Side-chain replacements in a minibinder against a cyanobacterial hydrogenase maturation protease

A surface that mixes nonpolar side chains with carboxylates and polar loops poses a chemical problem: a binder has to cover the greasy parts while compensating any polar group that it strips of water. This site on a hydrogenase maturation protease from Cyanophyceae was such a surface, with proline, leucine, isoleucine and tyrosine on helices, near aspartates and histidine-bearing loops.

Target sequence: MFERSKILIIGYGNTLRGDDGVGYKIAEMIEQWNLDNITSIAVHQLTPDLADKIAQSDTVFFIDAIPIHDINTANIQIKTLSINEKINNLAHHNNPEQLLYLTAAIYQKFPIAYWILVPALNFNFSEEFSLITQNHVNLTLEKIKNMLSIK

Starting minibinder, 66 residues: DDEEEREEKDEYIEAVVKILAKEFGESEEDLYEMFEERGKDMDMDELPEFVLEVIKELHRERARRQ

The two are predicted to dock like this:
């Protein structure tokens, strides 16, 4: 009865470049929720070795920063990722679609996948987030809790 | 430029080799040598499709031996 969905959170970004570390930090905060059905991983970049953990999950969240230049229109974006039948030539770092294609090819697994894009304003050398990014961290955590029906 | 791309290619291949060796029970050394030989002229844009073809080959080999 209590076999709940296995949730994987992968937050990524460079924590030495200000708001670019927001995905990493959110994953660290979710890890501290200490929930049995949620595995949260903070990394600086997406790498192929993550594919086996993705394959073991029912749902995966990729949490990333997105640059903004208009503070007043900065919103958290949530995109559903899907695997098309054809692979495009995507040899870019930090590309969750490439990692999903690899996972499918190796393990023949197709978890539900979301890409959460958190607005990021400050990419200078800093370990501190801008005020607007700090507010978006809190909002992102609430959105994830709602999506996962935590409460 | 060329050295930076070569380092990126080497890191990508190393990571792929480790996960494939574990999943398919292959030697990391054998897989790495195969990627070096067959993919030596490929750039980063070409590698993902080549890796997918190698994965298909590995699946076929595993199915044949069962």
């Amino acid at each position: 009865m209590f076999e709940r969905s296995k949730i994987l959170i992968i937050g990524y970004g460079n924590t030495l470049r200000g708001d670019d570390g927001v995905g990493y930090k959110i994953a660290e905060m979710i890890e501290q929720w200490n929930l049995d059905n949620i595995t949260s991983i903070a990394v600086h970049q997406l790498t192929p070795d993550l594919a086996d953990k993705i394959a073991q999950s029912d749902t995966v969240f990729f949490i990333d920063a997105i640059p903004i230049h208009d503070i007043n229109t900065a919103n958290i974006q949530i995109k559903t990722l899907s695997i098309n039948e054809k692979i495009n030539n995507l040899a870019h770092h930090n590309n969750p679609e490439q990692l999903l294609y690899l996972t499918a090819a190796i393990y023949q697994k197709f978890p539900i996948a979301y890409w959460i894009l958190v607005p990021a304003l400050n990419f200078n050398f800093s370990e501190e987030f801008s005020l607007i990014t700090q507010n978006h961290v809190n909002l992102t955590l609430e959105k994830i809790k709602n999506m996962l029906s935590i409460k | 430029d060329d050295e930076e791309e070569r380092e990126e290619k080497d890191e990508y291949i190393e990571a792929v080799v480790k996960i494939l060796a574990k999943e398919f029970g292959e030697s990391e050394e054998d897989l790495y040598e195969m990627f070096e030989e067959r993919g030596k002229d490929m750039d980063m844009d070409e590698l993902p499709e080549f890796v997918l073809e190698v994965i298909k080959e590995l699946h076929r080999e595993r199915a044949r031996r069962q």

All structures and outcomes here were computed predictions, and none was measured at the bench. In the starting model, binder helix 1 lay across target P48, D49, I106 and Y107, while helix 3 reached target I87, A91, A105 and I106. Each candidate was made from the running best and compared with it. Replacements always refer to the binder.

The first candidate carried P48→Q in helix 3, where the binder's proline rested against target A91. Its predicted association with the target was favored over the starting design, and it became the running best. The glutamine lay against target Q98. Either that contact or the removal of proline's backbone constraint could have helped.

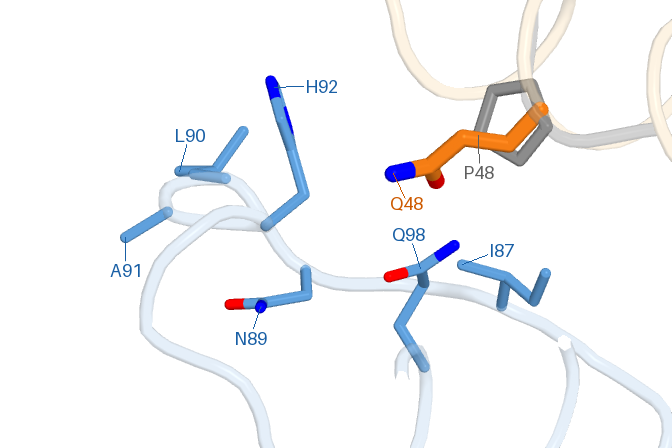
Binder P48→Q, with the old side chain gray, the new one orange, and target residues including A91 and Q98 blue. These views use one predicted model apiece and draw its polar contacts as dashes; the discussion ignores those that don't recur across predictions.

Next came I19→F + V51→Y. Binder I19 in helix 1 contacted target P48 and I106, while V51 in helix 3 grazed target L102. Interaction was predicted to be strongly disfavored, and the pair was dropped. No reliable pose emerged. Crowding by the aromatic rings was plausible, though neither could be blamed individually.

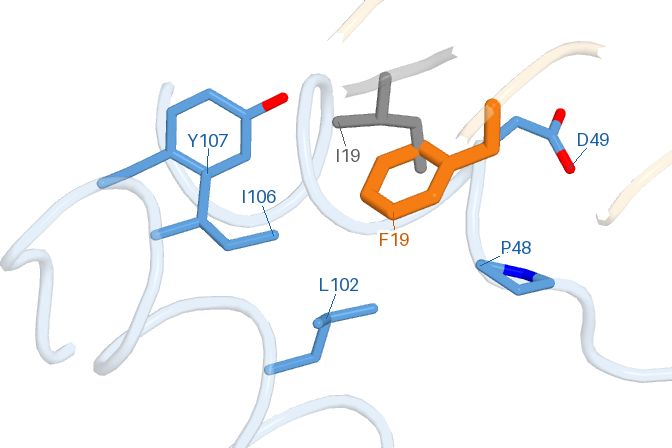
Binder I19→F among target P48, D49, L102, I106 and Y107.

D45→P replaced a helix 3 aspartate that had no persistent target contact. The modelled complex appeared as stable as the running best, which was retained. The proline met target N89, apparently to little effect.

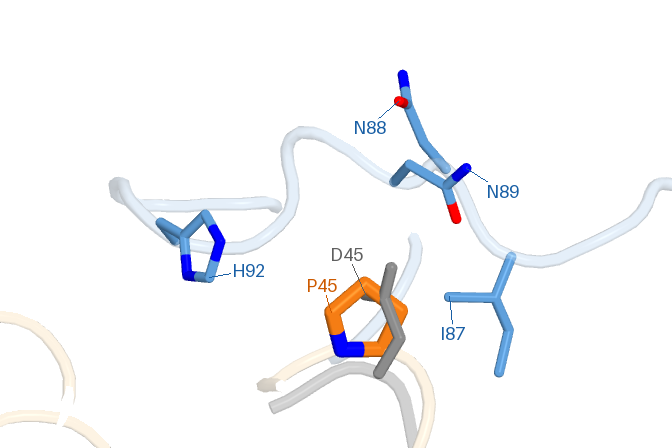
Binder D45→P near target I87, N88, N89 and H92.

Q48→N shortened the binder amide lying against target Q98. Applied to the running best, it was neutral for predicted binding and was not kept. The asparagine hydrogen-bonded to target Q98 and the backbone of target L90, and binder L52 gained contact with target Y101. The new bonds may only have repaid the cost of taking those groups out of water.

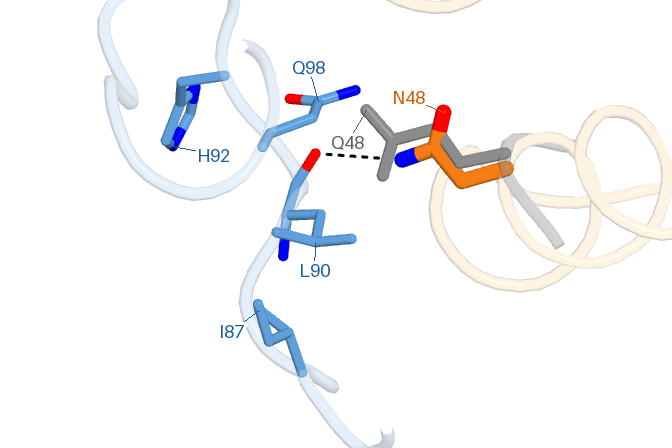
Binder Q48→N with target I87, L90, H92 and Q98.

E8→D + H59→E altered two hydrogen-bonding residues: E8 in helix 1 bonded to target H92, and H59 in helix 3 to the backbone of target A105 and I106. Predicted association was heavily disfavored relative to the running best, which stood. The binder could not be placed with confidence. Glutamate cannot ordinarily donate a hydrogen bond to a backbone carbonyl as histidine can, a possible cause, although the shorter acid at position 8 may have contributed.

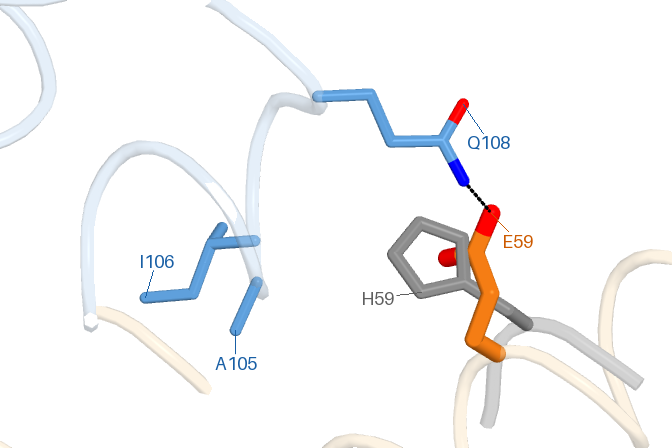
Binder H59→E beside target A105, I106 and Q108.

A15→G + E23→R changed helix 1, where the alanine touched target P48 and the glutamate lay against target I106 and Y107. In this variant the computed interaction was favored, and both replacements were carried forward. Arginine kept the glutamate's partners, while glycine only brushed target P48 and D49. Binder K22 gained a salt bridge to target D52, binder I19 traded target P48 for D52, and binder L52 reached target Y101. The helix may have settled differently, or a more positive binder may have suited the target's aspartates; the two replacements were not separated.

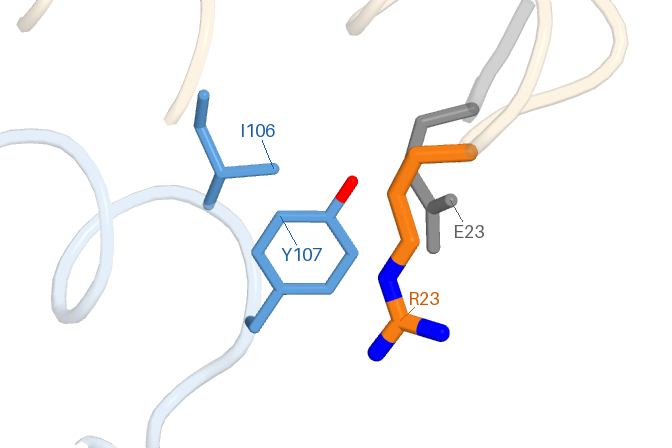
Binder E23→R with target I106 and Y107.

In I19→K + H59→W, the original isoleucine contacted target D49, D52, I106 and Y107, and the histidine held its backbone bonds while touching target Q108. The modelled complex appeared far less stable than the running best and was set aside. The binder adopted a different pose, with lysine against target Y101 and A105 and tryptophan against target P48 and L102. Burying a charge, losing the histidine's bonds, or both probably made the earlier arrangement costly.

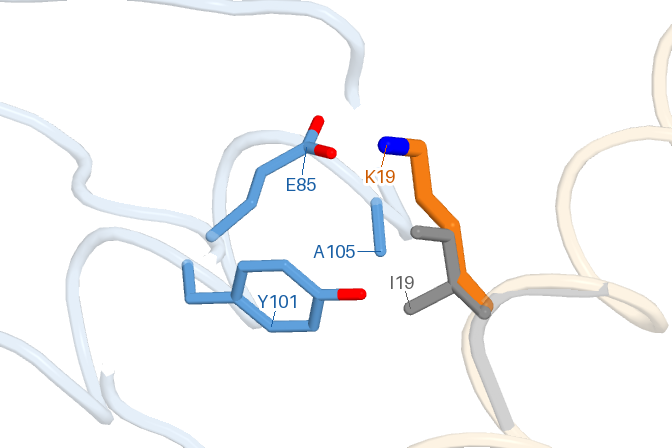
Binder I19→K, with the old binder laid onto the new pose, near target E85, Y101 and A105.

E11→I + V16→L replaced a helix 1 glutamate hydrogen-bonded to target Q45 and a valine resting on target P48. The pair favored predicted binding and entered the running best. Leucine spanned target P48 and L102, whereas isoleucine only skimmed target Q45 and T47, and binder E8 lost its packing against target H93. The leucine's longer nonpolar reach was an attractive explanation, but it was not tested alone.

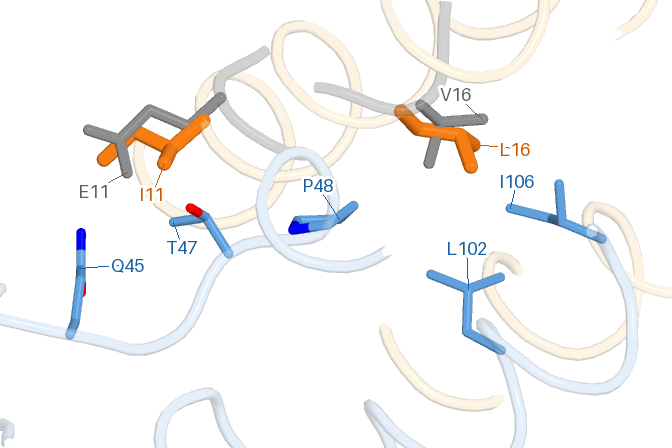
Binder E11→I + V16→L with target Q45, T47, P48, L102 and I106.

E49→D shortened a helix 3 acid with no lasting partner on the target. Predicted association was on par with the running best, so glutamate stayed. Aspartate found no partner either, as seemed reasonable for the same charge on a shorter side chain.

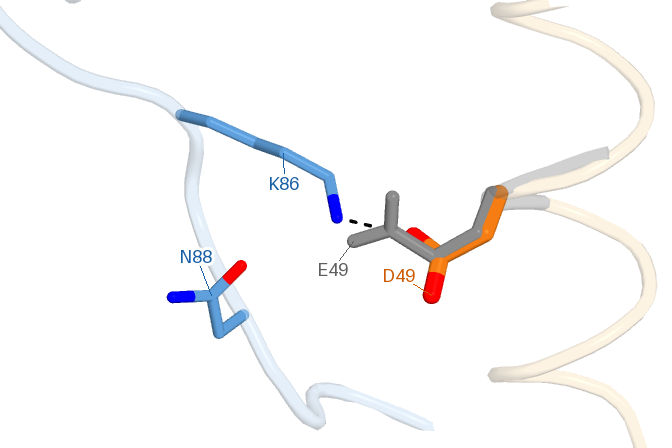
Binder E49→D near target K86 and N88.

D45→P was then tried in the updated binder, where the aspartate lightly touched target N89. Interaction was predicted to be unaffected, and the proline was not adopted. This time it made no steady contact, suggesting that the position lay at the margin of the interface.

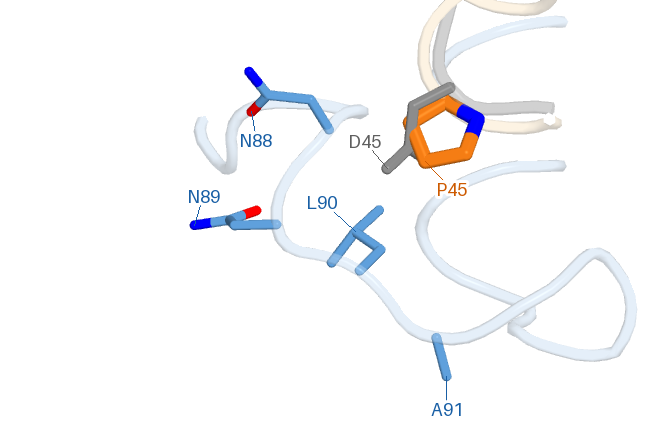
Binder D45→P beside target N88, N89, L90 and A91.

E8→H replaced a glutamate that by now only grazed target H92 and H93. The computed complex appeared as stable as the running best, which remained in place. Histidine hydrogen-bonded to target Q45 and leaned on target H93, so the added contacts did not explain the unchanged outcome.

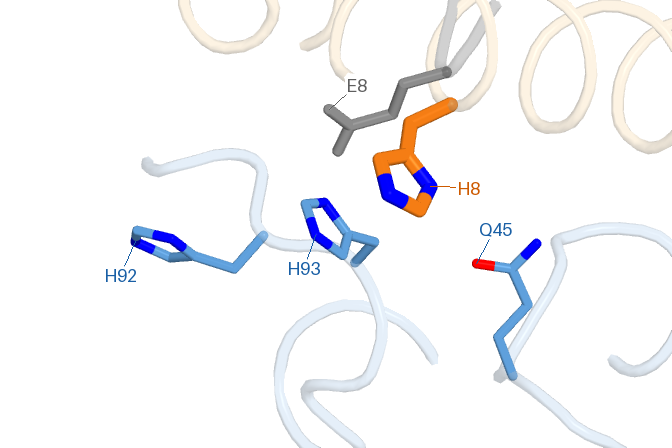
Binder E8→H with target Q45, H92 and H93.

G15→S + L16→V changed the glycine skirting target P48 and D49 and the leucine bridging target P48 and L102. Together they were neutral for predicted binding and were not retained. Serine packed against target P48 and hydrogen-bonded to both the backbone and side chain of target D49, while valine fell short of target L102. Binder I19 exchanged target I106 for A51, and binder E8 regained target H93. Polar gains may have offset nonpolar losses.

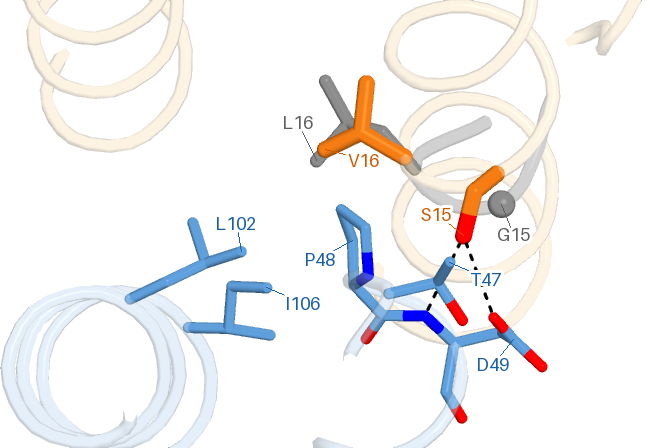
Binder G15→S + L16→V among target T47, P48, D49, L102 and I106.

D45→Y + E49→A removed two helix 3 acids, the first barely reaching target N89 and the second lacking a regular partner. Modelled association matched the running best, and both acids stayed. Tyrosine lay on target A91 and alanine made no lasting contact, which suggested that neither charge mattered much.

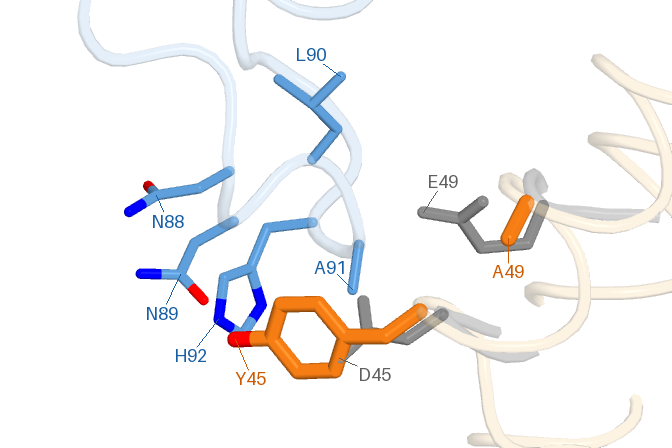
Binder D45→Y + E49→A beside target residues N88 through H92.

I19→Y changed only the helix 1 isoleucine, then seated among target P48, D49 and I106. Interaction was predicted to be strongly disfavored, and isoleucine was kept. With no trustworthy pose there were no new contacts to inspect. The likeliest reading was a space suited to a compact nonpolar side chain, consistent with the earlier pairs that put phenylalanine or lysine here.

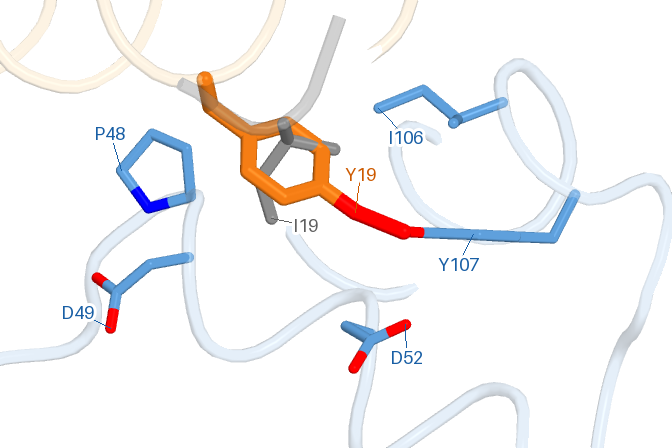
Binder I19→Y among target P48, D49, D52, I106 and Y107.

Q48→F put a ring in place of the binder glutamine, now in only glancing contact with target Q98. The predicted complex appeared about as stable as the running best, so glutamine remained. Phenylalanine packed against target I87, Q98 and Y101, and binder E8 against target H93. Covering more of this surface evidently brought no net benefit.

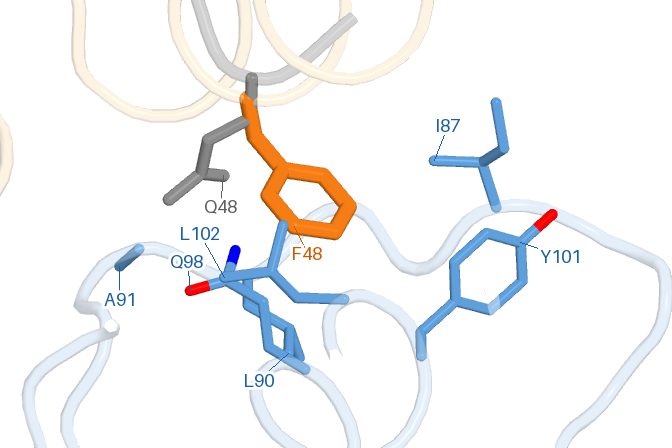
Binder Q48→F with target residues including I87, Q98 and Y101.

L52→I moved the branch point of a helix 3 side chain resting on target Y101. It left predicted binding essentially unchanged and was not taken forward. Isoleucine met the same tyrosine, whose broad ring presumably accommodated either shape.

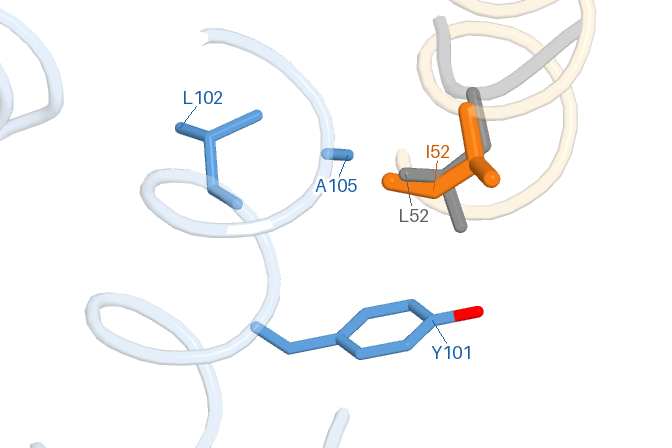
Binder L52→I near target Y101, L102 and A105.

D45→M + Q48→H replaced residues in faint contact with target N89 and Q98, respectively. Computed association was level with the running best, which was kept. Methionine brushed target N88, histidine lay against target Q98, and binder E8 settled against target H93. Since glutamine, asparagine, phenylalanine and histidine all fared similarly at binder position 48, the original gain there probably came from losing proline.

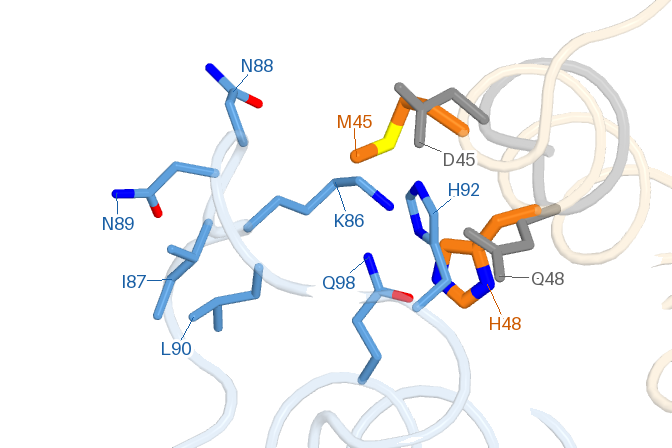
Binder D45→M + Q48→H with target residues including N88, N89 and Q98.

E8→G + H59→M replaced the glutamate skimming target H92 and H93 and the histidine that bonded to the backbone of target A105 and I106 and touched Q108. The predicted interaction was sharply disfavored, and the running best stood. Glycine had no stable contact, and methionine merely grazed target A105 and Q108. The lost hydrogen bonds were a likely cause, although glycine could also have loosened helix 1.

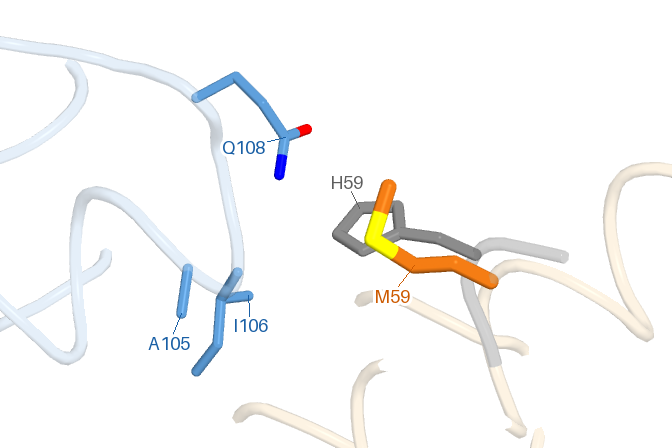
Binder H59→M beside target A105, I106 and Q108.

The best design overall carried E11→I + A15→G + V16→L + E23→R + P48→Q. Its predicted binding was far better than that of the start, and its interface was modelled with confidence.

Final sequence: DDEEEREEKDIYIEGLVKILAKRFGESEEDLYEMFEERGKDMDMDELQEFVLEVIKELHRERARRQ

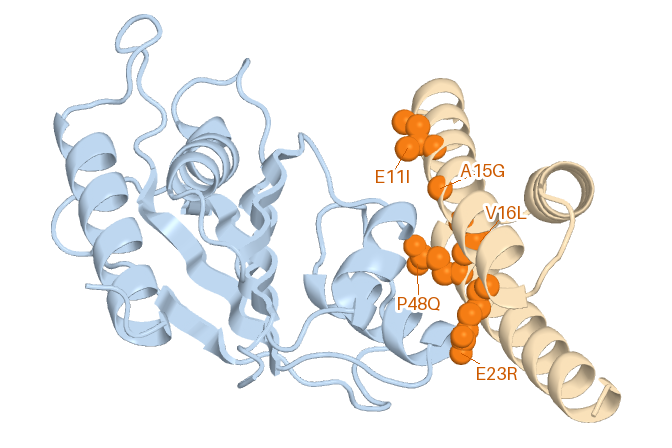
The whole final complex, with the target pale blue, the binder pale orange and the side chains that differ from the start as orange spheres.

Taken together, the predictions favored a binder that covered the target's helical patch with nonpolar side chains. On binder helix 1, Y12, L16 and I19 gathered around target P48, with the leucine extending to target L102, and binder I19 and L20 met target I106. On helix 3, binder I55 covered target A105 and I106, and either leucine or isoleucine at position 52 served against target Y101. The favored polar residues were binder K22 opposite target D52, a long side chain such as R23 across target I106 and Y107, and H59 bonded to the backbone of target A105 and I106. Binder G15 with R23, and I11 with L16, were supported only as pairs.

The predictions argued for keeping binder position 19 compact and aliphatic, avoiding rings or charge there, and avoiding proline at position 48. They also favored keeping histidine at position 59, since every candidate that lost it fared far worse, though each carried a second replacement. Binder positions 45 and 49 tolerated everything tried, and extra contacts with the target's I87 to H93 stretch brought no predicted gain.